Side-chain fit between a minibinder and a PqqD family peptide chaperone

The surface covered by the binder ran from exposed strands, bearing tyrosine, valine and leucine side chains, across neighboring helices to a glutamate-rich loop. It belonged to the HPr-rel-A system PqqD family peptide chaperone of Roseateles, and the sequence used may represent one domain of that protein.

Target sequence: MVPLDDGSGGLSRWFSLRPKRLIWKSYDDGCVFFDLDSAETRLVSPLGHFLLEHLSRHLGGLLGADLVLRVHEEEPEVPMPECQAEVREALEALLAAGLLTSEPCAS

The binder was an 80-residue miniprotein that met this surface with an N-terminal loop, a short strand, and its first and third helices.

Starting binder: MSKKLFKSLIKGFISLRPALEELRKGIRENKDIEGLIKAAVDDYASKRKFKSKEQEERFRKTMRKILLDLKELIEKAEKQ

Backbone model:
């Protein structure tokens, strides 16, 4: 039987930060960033902030699956399927906001 | 037990531009800024579903802090 969940295709992608000039400040339930070029100001979830911090320390990028593992290590009581779904949603939001690039395979 | 990364009330991003615009206008018109901040917090909270009163209180507290910081930045920019 072949799994029909191809949503994992998003987690099999590289994600890396786009070069943006951001100022950000952490708060108890998220962080705010200010984009120095666009003047966009947005509140980001703690999960989104966690992902951005990890990608900032790995400028060559990380696999979505590796990001899921890092999140699960922080929240081991959360079931793996929930971690996968939440990370996928967060990465999609960061990508749509223009903060990330994504590649289906390493070059 | 801690679910710090997944206790978030924010999915993706929340645009702060509407609140910035209201604060800039209120500051220039010398309006009740504390009232504007409360109204903005109420507005952002009204667009969300909360699983508990604790979640709502955390969201409101964080949003208030953010809007107060934005108020300070706007006031400094207006003096320049």
């Amino acid at each position: 039987m072949v799994p029909l969940d191809d949503g994992s295709g998003g987690l099999s992608r590289w994600f890396s930060l786009r070069p943006k000039r951001l100022i950000w400040k952490s708060y108890d339930d998220g962080c705010v960033f200010f984009d120095l070029d666009s003047a966009e100001t947005r509140l980001v979830s703690p999960l989104g902030h966690f992902l951005l911090e990890h990608l900032s320390r790995h400028l060559g990028g990380l696999l979505g699956a590796d990001l899921v593992l890092r999140v699960h290590e922080e929240e081991p009581e959360v079931p793996m399927p929930e971690c996968q779904a939440e990370v996928r949603e967060a990465l999609e939001a960061l990508l749509a906001a223009g903060l990330l690039t994504s590649e289906p395979c390493a070059s | 037990m801690s679910k710090k990364l997944f206790k978030s009330l924010i999915k993706g991003f929340i645009s702060l531009r509407p609140a910035l615009e209201e604060l800039r206008k209120g500051i220039r018109e010398n309006k009740d800024i504390e009232g504007l901040i409360k109204a903005a917090v109420d507005d952002y909270a009204s667009k969300r579903k909360f699983k508990s009163k604790e979640q709502e209180e955390r969201f409101r507290k964080t949003m208030r802090k953010i809007l107060l910081d934005l108020k300070e930045l706007i006031e400094k920019a207006e003096k320049q």

All target–binder complexes described here were models, and every effect on binding was predicted from them rather than measured. Each mutant was built from and compared with the current lead, the best design up to that point. Mutated positions always refer to the binder.

The first mutant combined K to A at position 3, G to I at position 12 and I to E at position 66. Predicted affinity decreased sharply, and the binder could not be placed reliably. In the starting design, I66 of the third helix had rested against target Y27, V32 and L43. A carboxylate would plausibly suit that nonpolar patch poorly, although the bulk added at position 12 or the loss of K3's contact with target V78 could also have contributed.

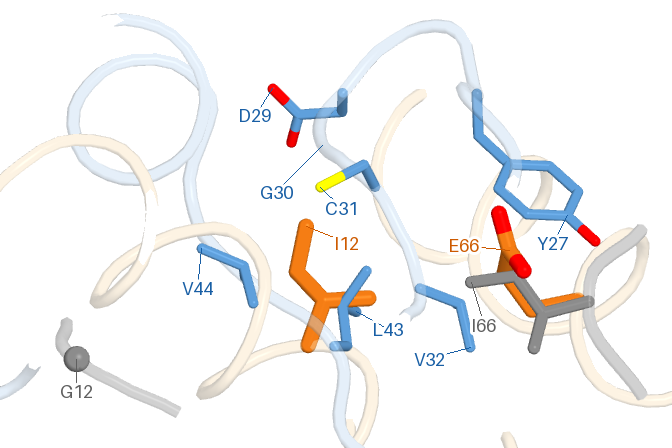
I to E at position 66 and G to I at position 12, laid onto the earlier pose near target Y27, V32 and L43, with old side chains gray, new ones orange and target residues blue. Dashes in these pictures mark polar contacts in a single prediction; a bond that most other predictions lack is treated as absent in the text.

G to A at position 35 left predicted affinity essentially unchanged. Neither residue made a lasting contact with the target from this site in the second helix. Binder T62 lost its packing against target Y27 at no evident cost, and the starting design remained the current lead.

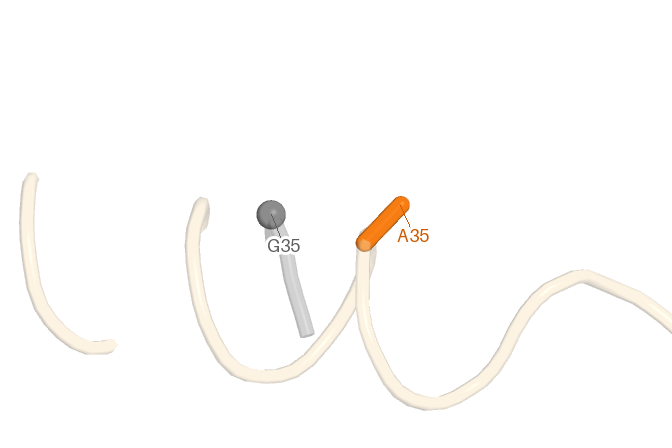
G to A at position 35, with no target residue close enough to draw.

Together, K to R at position 4 and F to V at position 6 were expected to enhance affinity greatly. In the binder's loop, F6 had contacted target L47, V71, E75, V78, C83 and E86. The smaller valine lay against V78, E82 and E86 and formed a backbone hydrogen bond to E75, while position 4 gave up its own bond to that residue. The loop may have settled more comfortably, though neither mutation was tested alone. This mutant became the current lead.

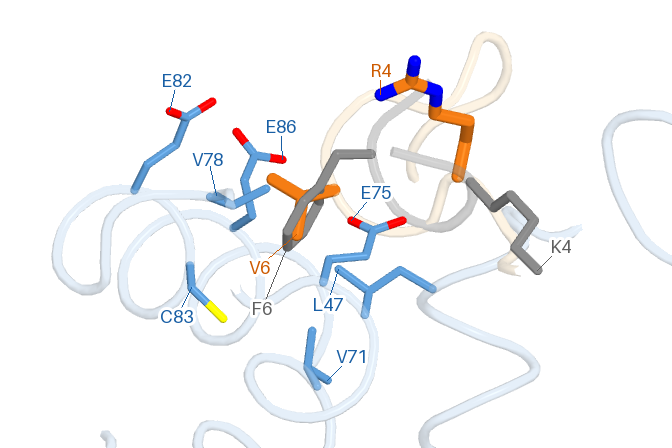
F to V at position 6 and K to R at position 4, with target E75, V78, E82 and E86.

With K to P at position 65, predicted affinity decreased. The lysine had leaned on target Y27 and formed a salt bridge with D28, whereas proline only grazed Y27. Lacking an amide hydrogen, proline may also have disturbed the third helix.

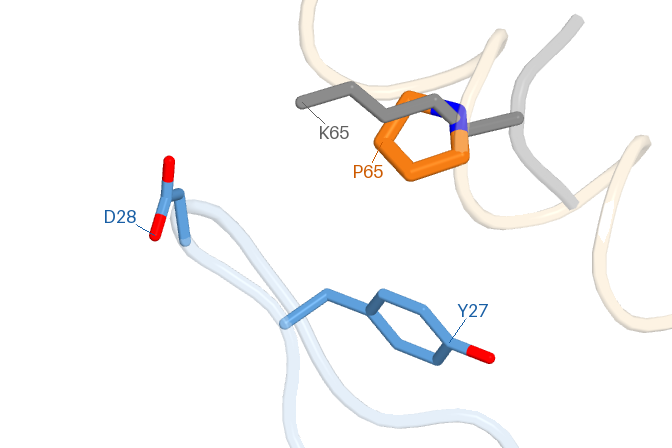
K to P at position 65, beside target Y27 and D28.

Pairing I to V at position 14 with L to K at position 73 brought a large decrease in predicted affinity. Valine preserved the binder strand's backbone hydrogen bond with target L43 but lost the packing against it. K73 made closer contact with target F34, yet put a charge where a hydrophobic helix residue had been. Either change could have been costly.

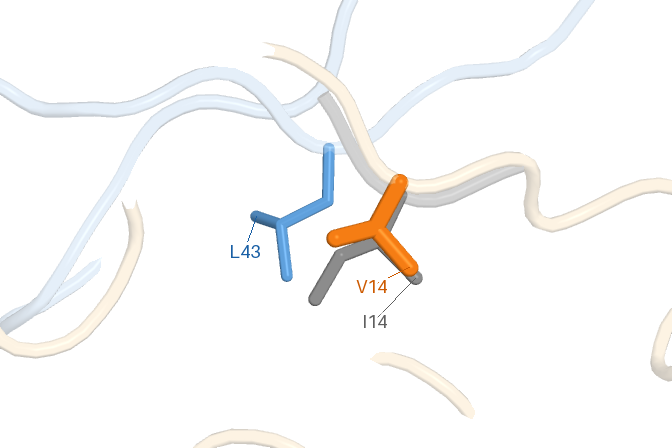
I to V at position 14, beside target L43.

F to V at position 13 increased predicted affinity. From the binder's strand, valine retained contact with target R42, V44, A93 and A97, while giving up F33, L94 and L99. The contacts alone did not explain the gain, but a β-branched residue favors strand geometry and may have fitted with less strain. The mutation was carried into the current lead.

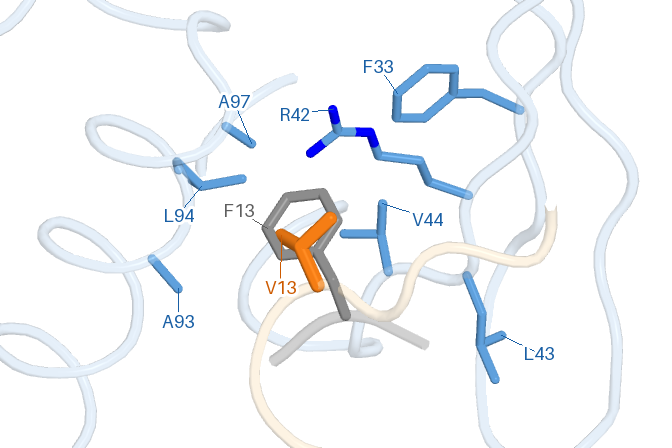
F to V at position 13, among target F33, R42, V44, A93, L94 and A97.

I to M at position 33 was expected to make little difference to affinity. This second-helix site had no persistent target contact with either side chain. Binder V13 picked up a contact with target L94, but the mutation was not kept.

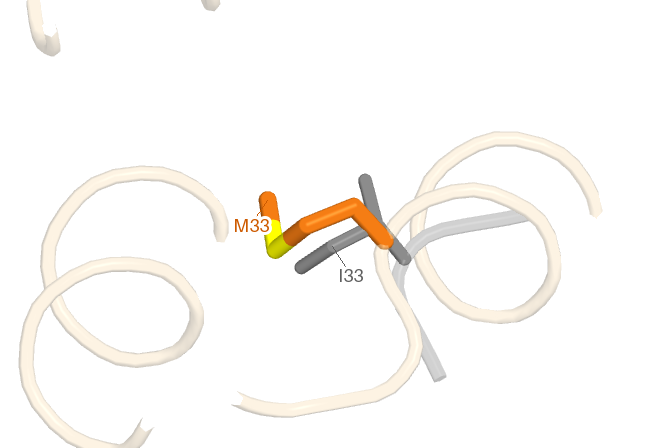
I to M at position 33, with no target residue within drawing range.

After K to S at position 3, predicted affinity held steady. Lysine had hydrogen-bonded to the backbone of target Y27 and touched D28. Serine bonded instead to target E75, as did the backbone of binder R4, suggesting an even trade between placements of the N-terminus. Lysine stayed.

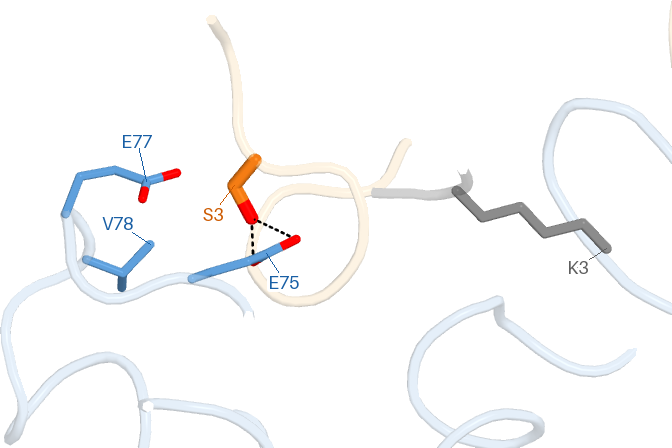
K to S at position 3, with the old binder laid onto the new pose near target E75, E77 and V78.

The combination of V to A at position 6, V to I at position 13 and L to V at position 20 was expected to reduce affinity. Alanine no longer reached target E82, isoleucine exchanged target A97 for L94, and V20 scarcely met target T41. The shortened side chains may have loosened the fit, though their effect could not be separated from that of the isoleucine.

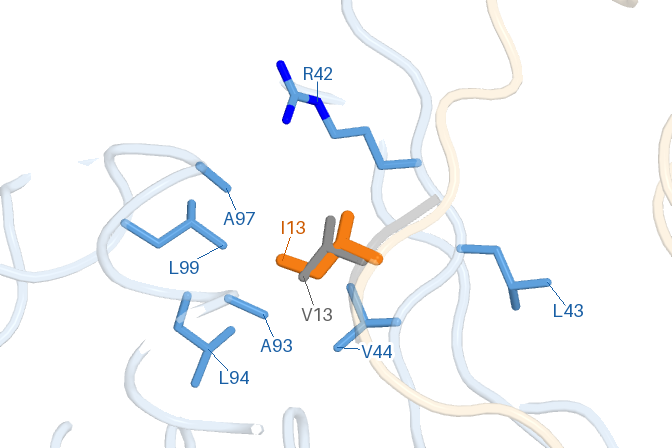
V to I at position 13, among target R42, V44, A93, L94 and A97.

L to E at position 5, I to M at position 10 and L to F at position 16 together decreased predicted affinity steeply. Binder L5 had nestled among target P46, L47, F50, E74 and E75. Glutamate kept the backbone hydrogen bond but lost this packing and brought a like charge close to E75, a probable penalty. In addition, M10 lost contact with target D29, and F16 with target V32.

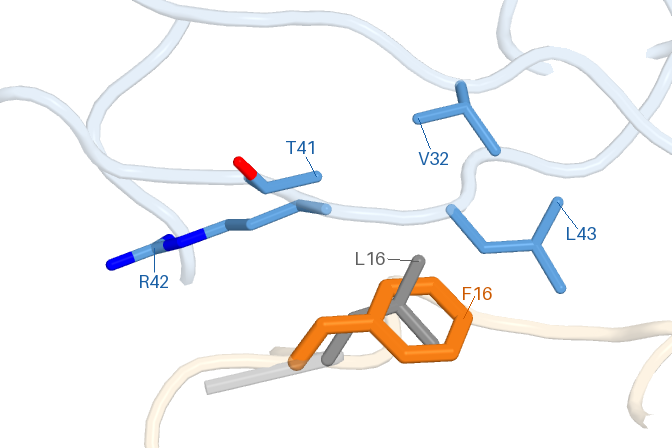
L to F at position 16, with target V32, T41, R42 and L43.

Another mutant carried K to Y at position 3, R to K at position 17 and R to N at position 58. Its predicted affinity was far lower. The salt bridges from binder R17 to target E40 and from binder R58 to target D29 disappeared, even though position 17 stayed positive, and Y3 moved to target P46. Lost charge pairing was a reasonable, though unisolated, explanation.

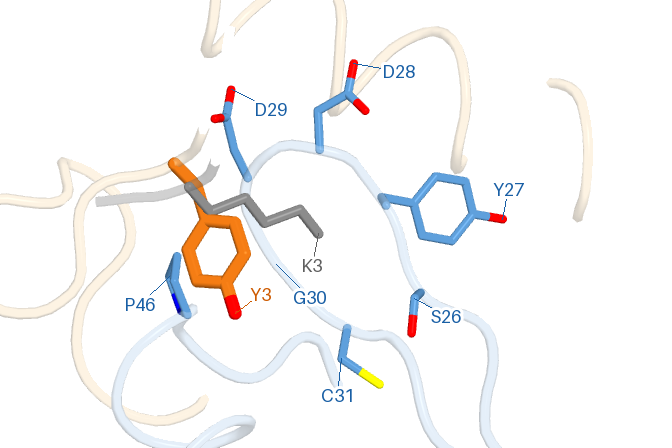
K to Y at position 3, with target Y27, D28, D29 and P46.

K to N at position 7, I to G at position 14 and I to L at position 66 were jointly expected to reduce affinity severely. No dependable bound arrangement emerged, so only the old contacts offered clues. Glycine removed a side chain that had covered target L43 and probably made the strand more flexible, while leucine altered the shape presented to target Y27, V32 and L43. Binder K7 had only brushed target E82.

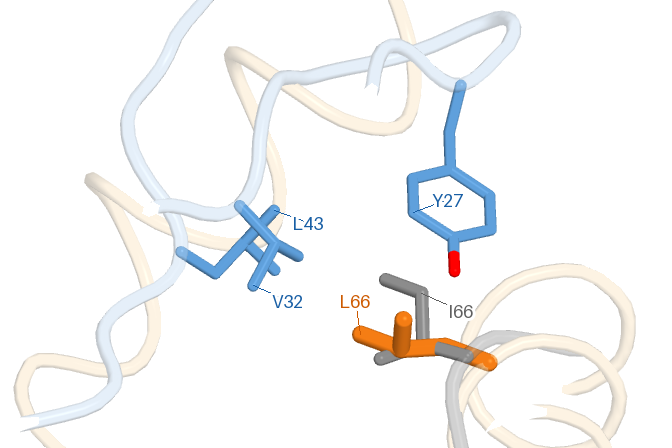
I to L at position 66, laid onto the earlier pose beside target Y27, V32 and L43.

When I to L at position 14 accompanied R to Y at position 17 and I to V at position 66, predicted affinity decreased greatly. L14 retained both the backbone bond and the packing with target L43. The likelier causes were tyrosine's inability to form the salt bridge with target E40 and the failure of the shorter V66 to reach L43.

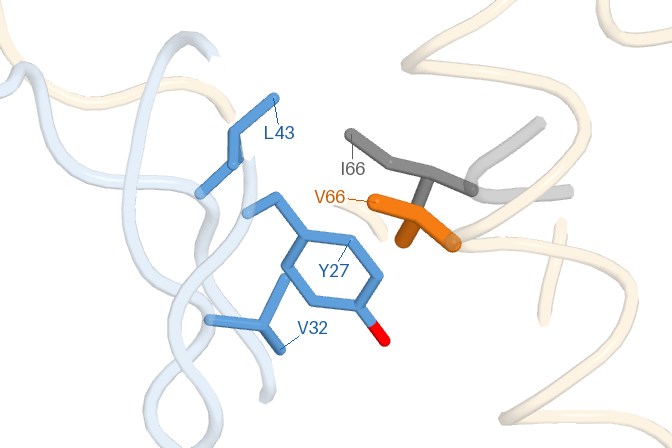
I to V at position 66, with target Y27, V32 and L43.

R to H at position 4 with G to V at position 12 lowered predicted affinity. Position 4 remained at the margin of the interface. V12 kept the backbone hydrogen bond with target S45 and added contact with A93, but binder V13 lost target A97 and binder V6 lost target E82. A side chain in place of glycine may have displaced its neighbors.

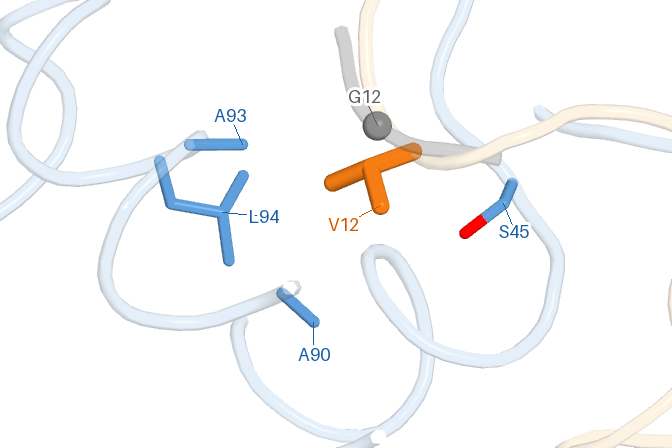
G to V at position 12, near target S45, A90, A93 and L94.

M to S at position 1, L to P at position 9 and I to V at position 10 were together expected to enhance affinity. S1 had no stable partner, P9 still lay against target D29, and V10 still met target D29, L43 and S45. New hydrogen bonds joined binder S8 to target D29 and the backbone of binder R4 to target E75, while binder T62 exchanged its hydrogen bond to D29 for packing. Proline may have helped hold the loop in its bound shape, but the gain belonged to the set, which passed into the current lead.

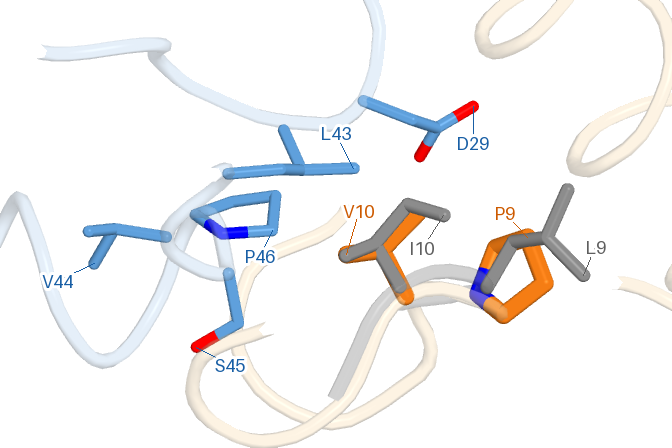
I to V at position 10 and L to P at position 9, near target D29, L43, S45 and P46.

V to I at position 6 had no appreciable effect on predicted affinity. Isoleucine kept the valine's contacts and extended to target V71 and C83. The extra packing brought no evident benefit, and valine was retained.

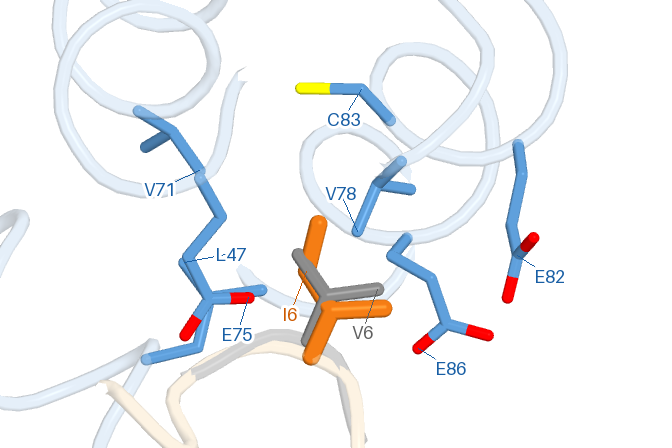
V to I at position 6, among target V71, V78, E82, C83 and E86.

With S to D at position 8, L to I at position 20 and M to Y at position 63, predicted affinity decreased sharply. Aspartate lost the serine's hydrogen bond to target D29, and binder P9 and V10 also parted from that residue, consistent with repulsion between carboxylates. I20 still touched target T41. Y63 gained packing against target L43, though its bulk may have crowded the site.

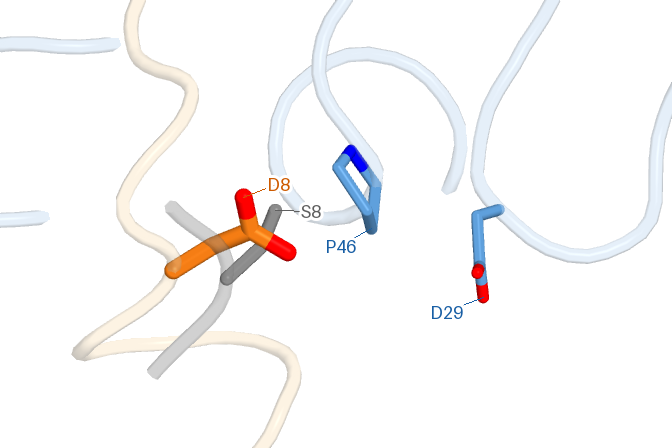
S to D at position 8, with target D29 and P46.

On its own, L to I at position 20 left predicted affinity about the same and was not adopted. Both isomers rested against target T41 from the first helix. This tolerance pointed toward position 8 or 63 as the source of the preceding loss.

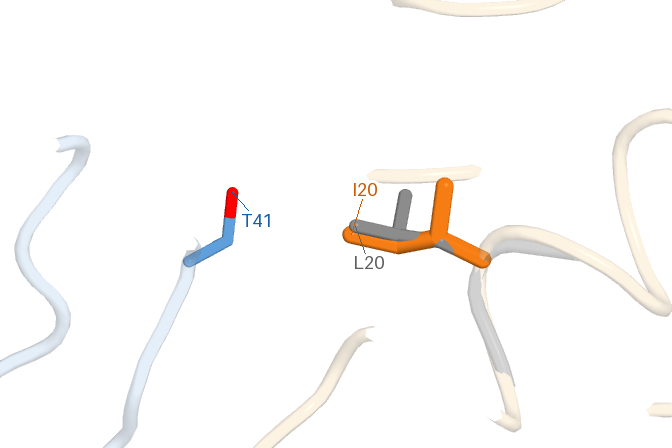
L to I at position 20, beside target T41.

K to S at position 3, now made in the newer lead, was expected to leave affinity much as it was. Here lysine had contacted target E75 and formed a salt bridge with E77. Serine substituted hydrogen bonding to E77, apparently a comparable interaction, and the current lead stood.

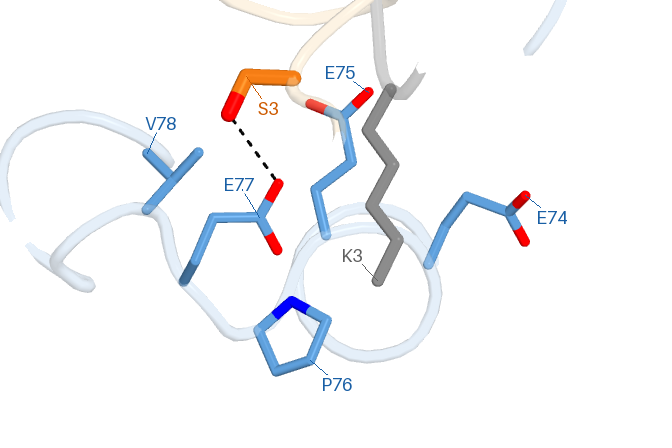
K to S at position 3, near target E75, P76 and E77.

The best design overall carried M to S at position 1, K to R at position 4, F to V at positions 6 and 13, L to P at position 9 and I to V at position 10. Its predicted affinity was far higher than that of the starting binder, and its interface was modeled with confidence.

Final binder: SSKRLVKSPVKGVISLRPALEELRKGIRENKDIEGLIKAAVDDYASKRKFKSKEQEERFRKTMRKILLDLKELIEKAEKQ

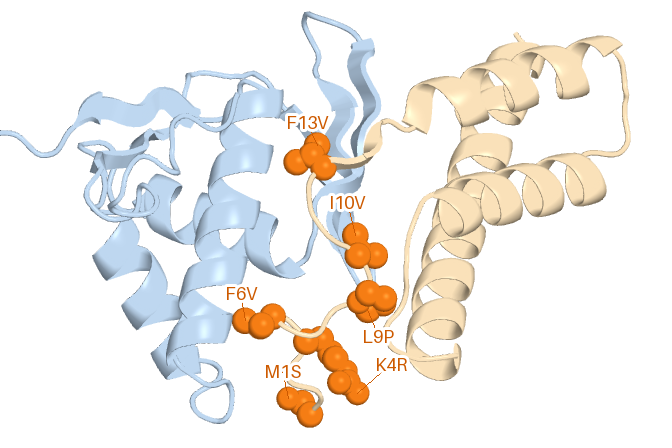
The whole final complex, with the target pale blue, the binder pale orange and side chains that differ from the start as orange spheres.

The predictions favored a binder whose backbone paired with target S45, L43 and T41 through positions 12, 14 and 16, and bonded to target E75 through positions 4 to 6. On this framework they favored leucine at 5 and 16, valine or isoleucine at 6, glycine at 12, valine over phenylalanine at 13, and isoleucine at 14 and 66 to cover target L43. Around target D29, the preferred binder offered S8, P9, V10 and R58, with K65 nearby against target Y27. Position 20 accepted leucine or isoleucine, and position 3 lysine or serine.

Predicted affinity was lower with proline at 65, and in combinations that placed acids at 5, 8 or 66, shortened the side chain at 14, 20 or 66, added bulk at 12, or replaced arginine at 17 or 58. Preferences drawn from such combined mutations remained tentative. Overall, the models favored compact nonpolar side chains and complementary charges over simply enlarging the contact surface.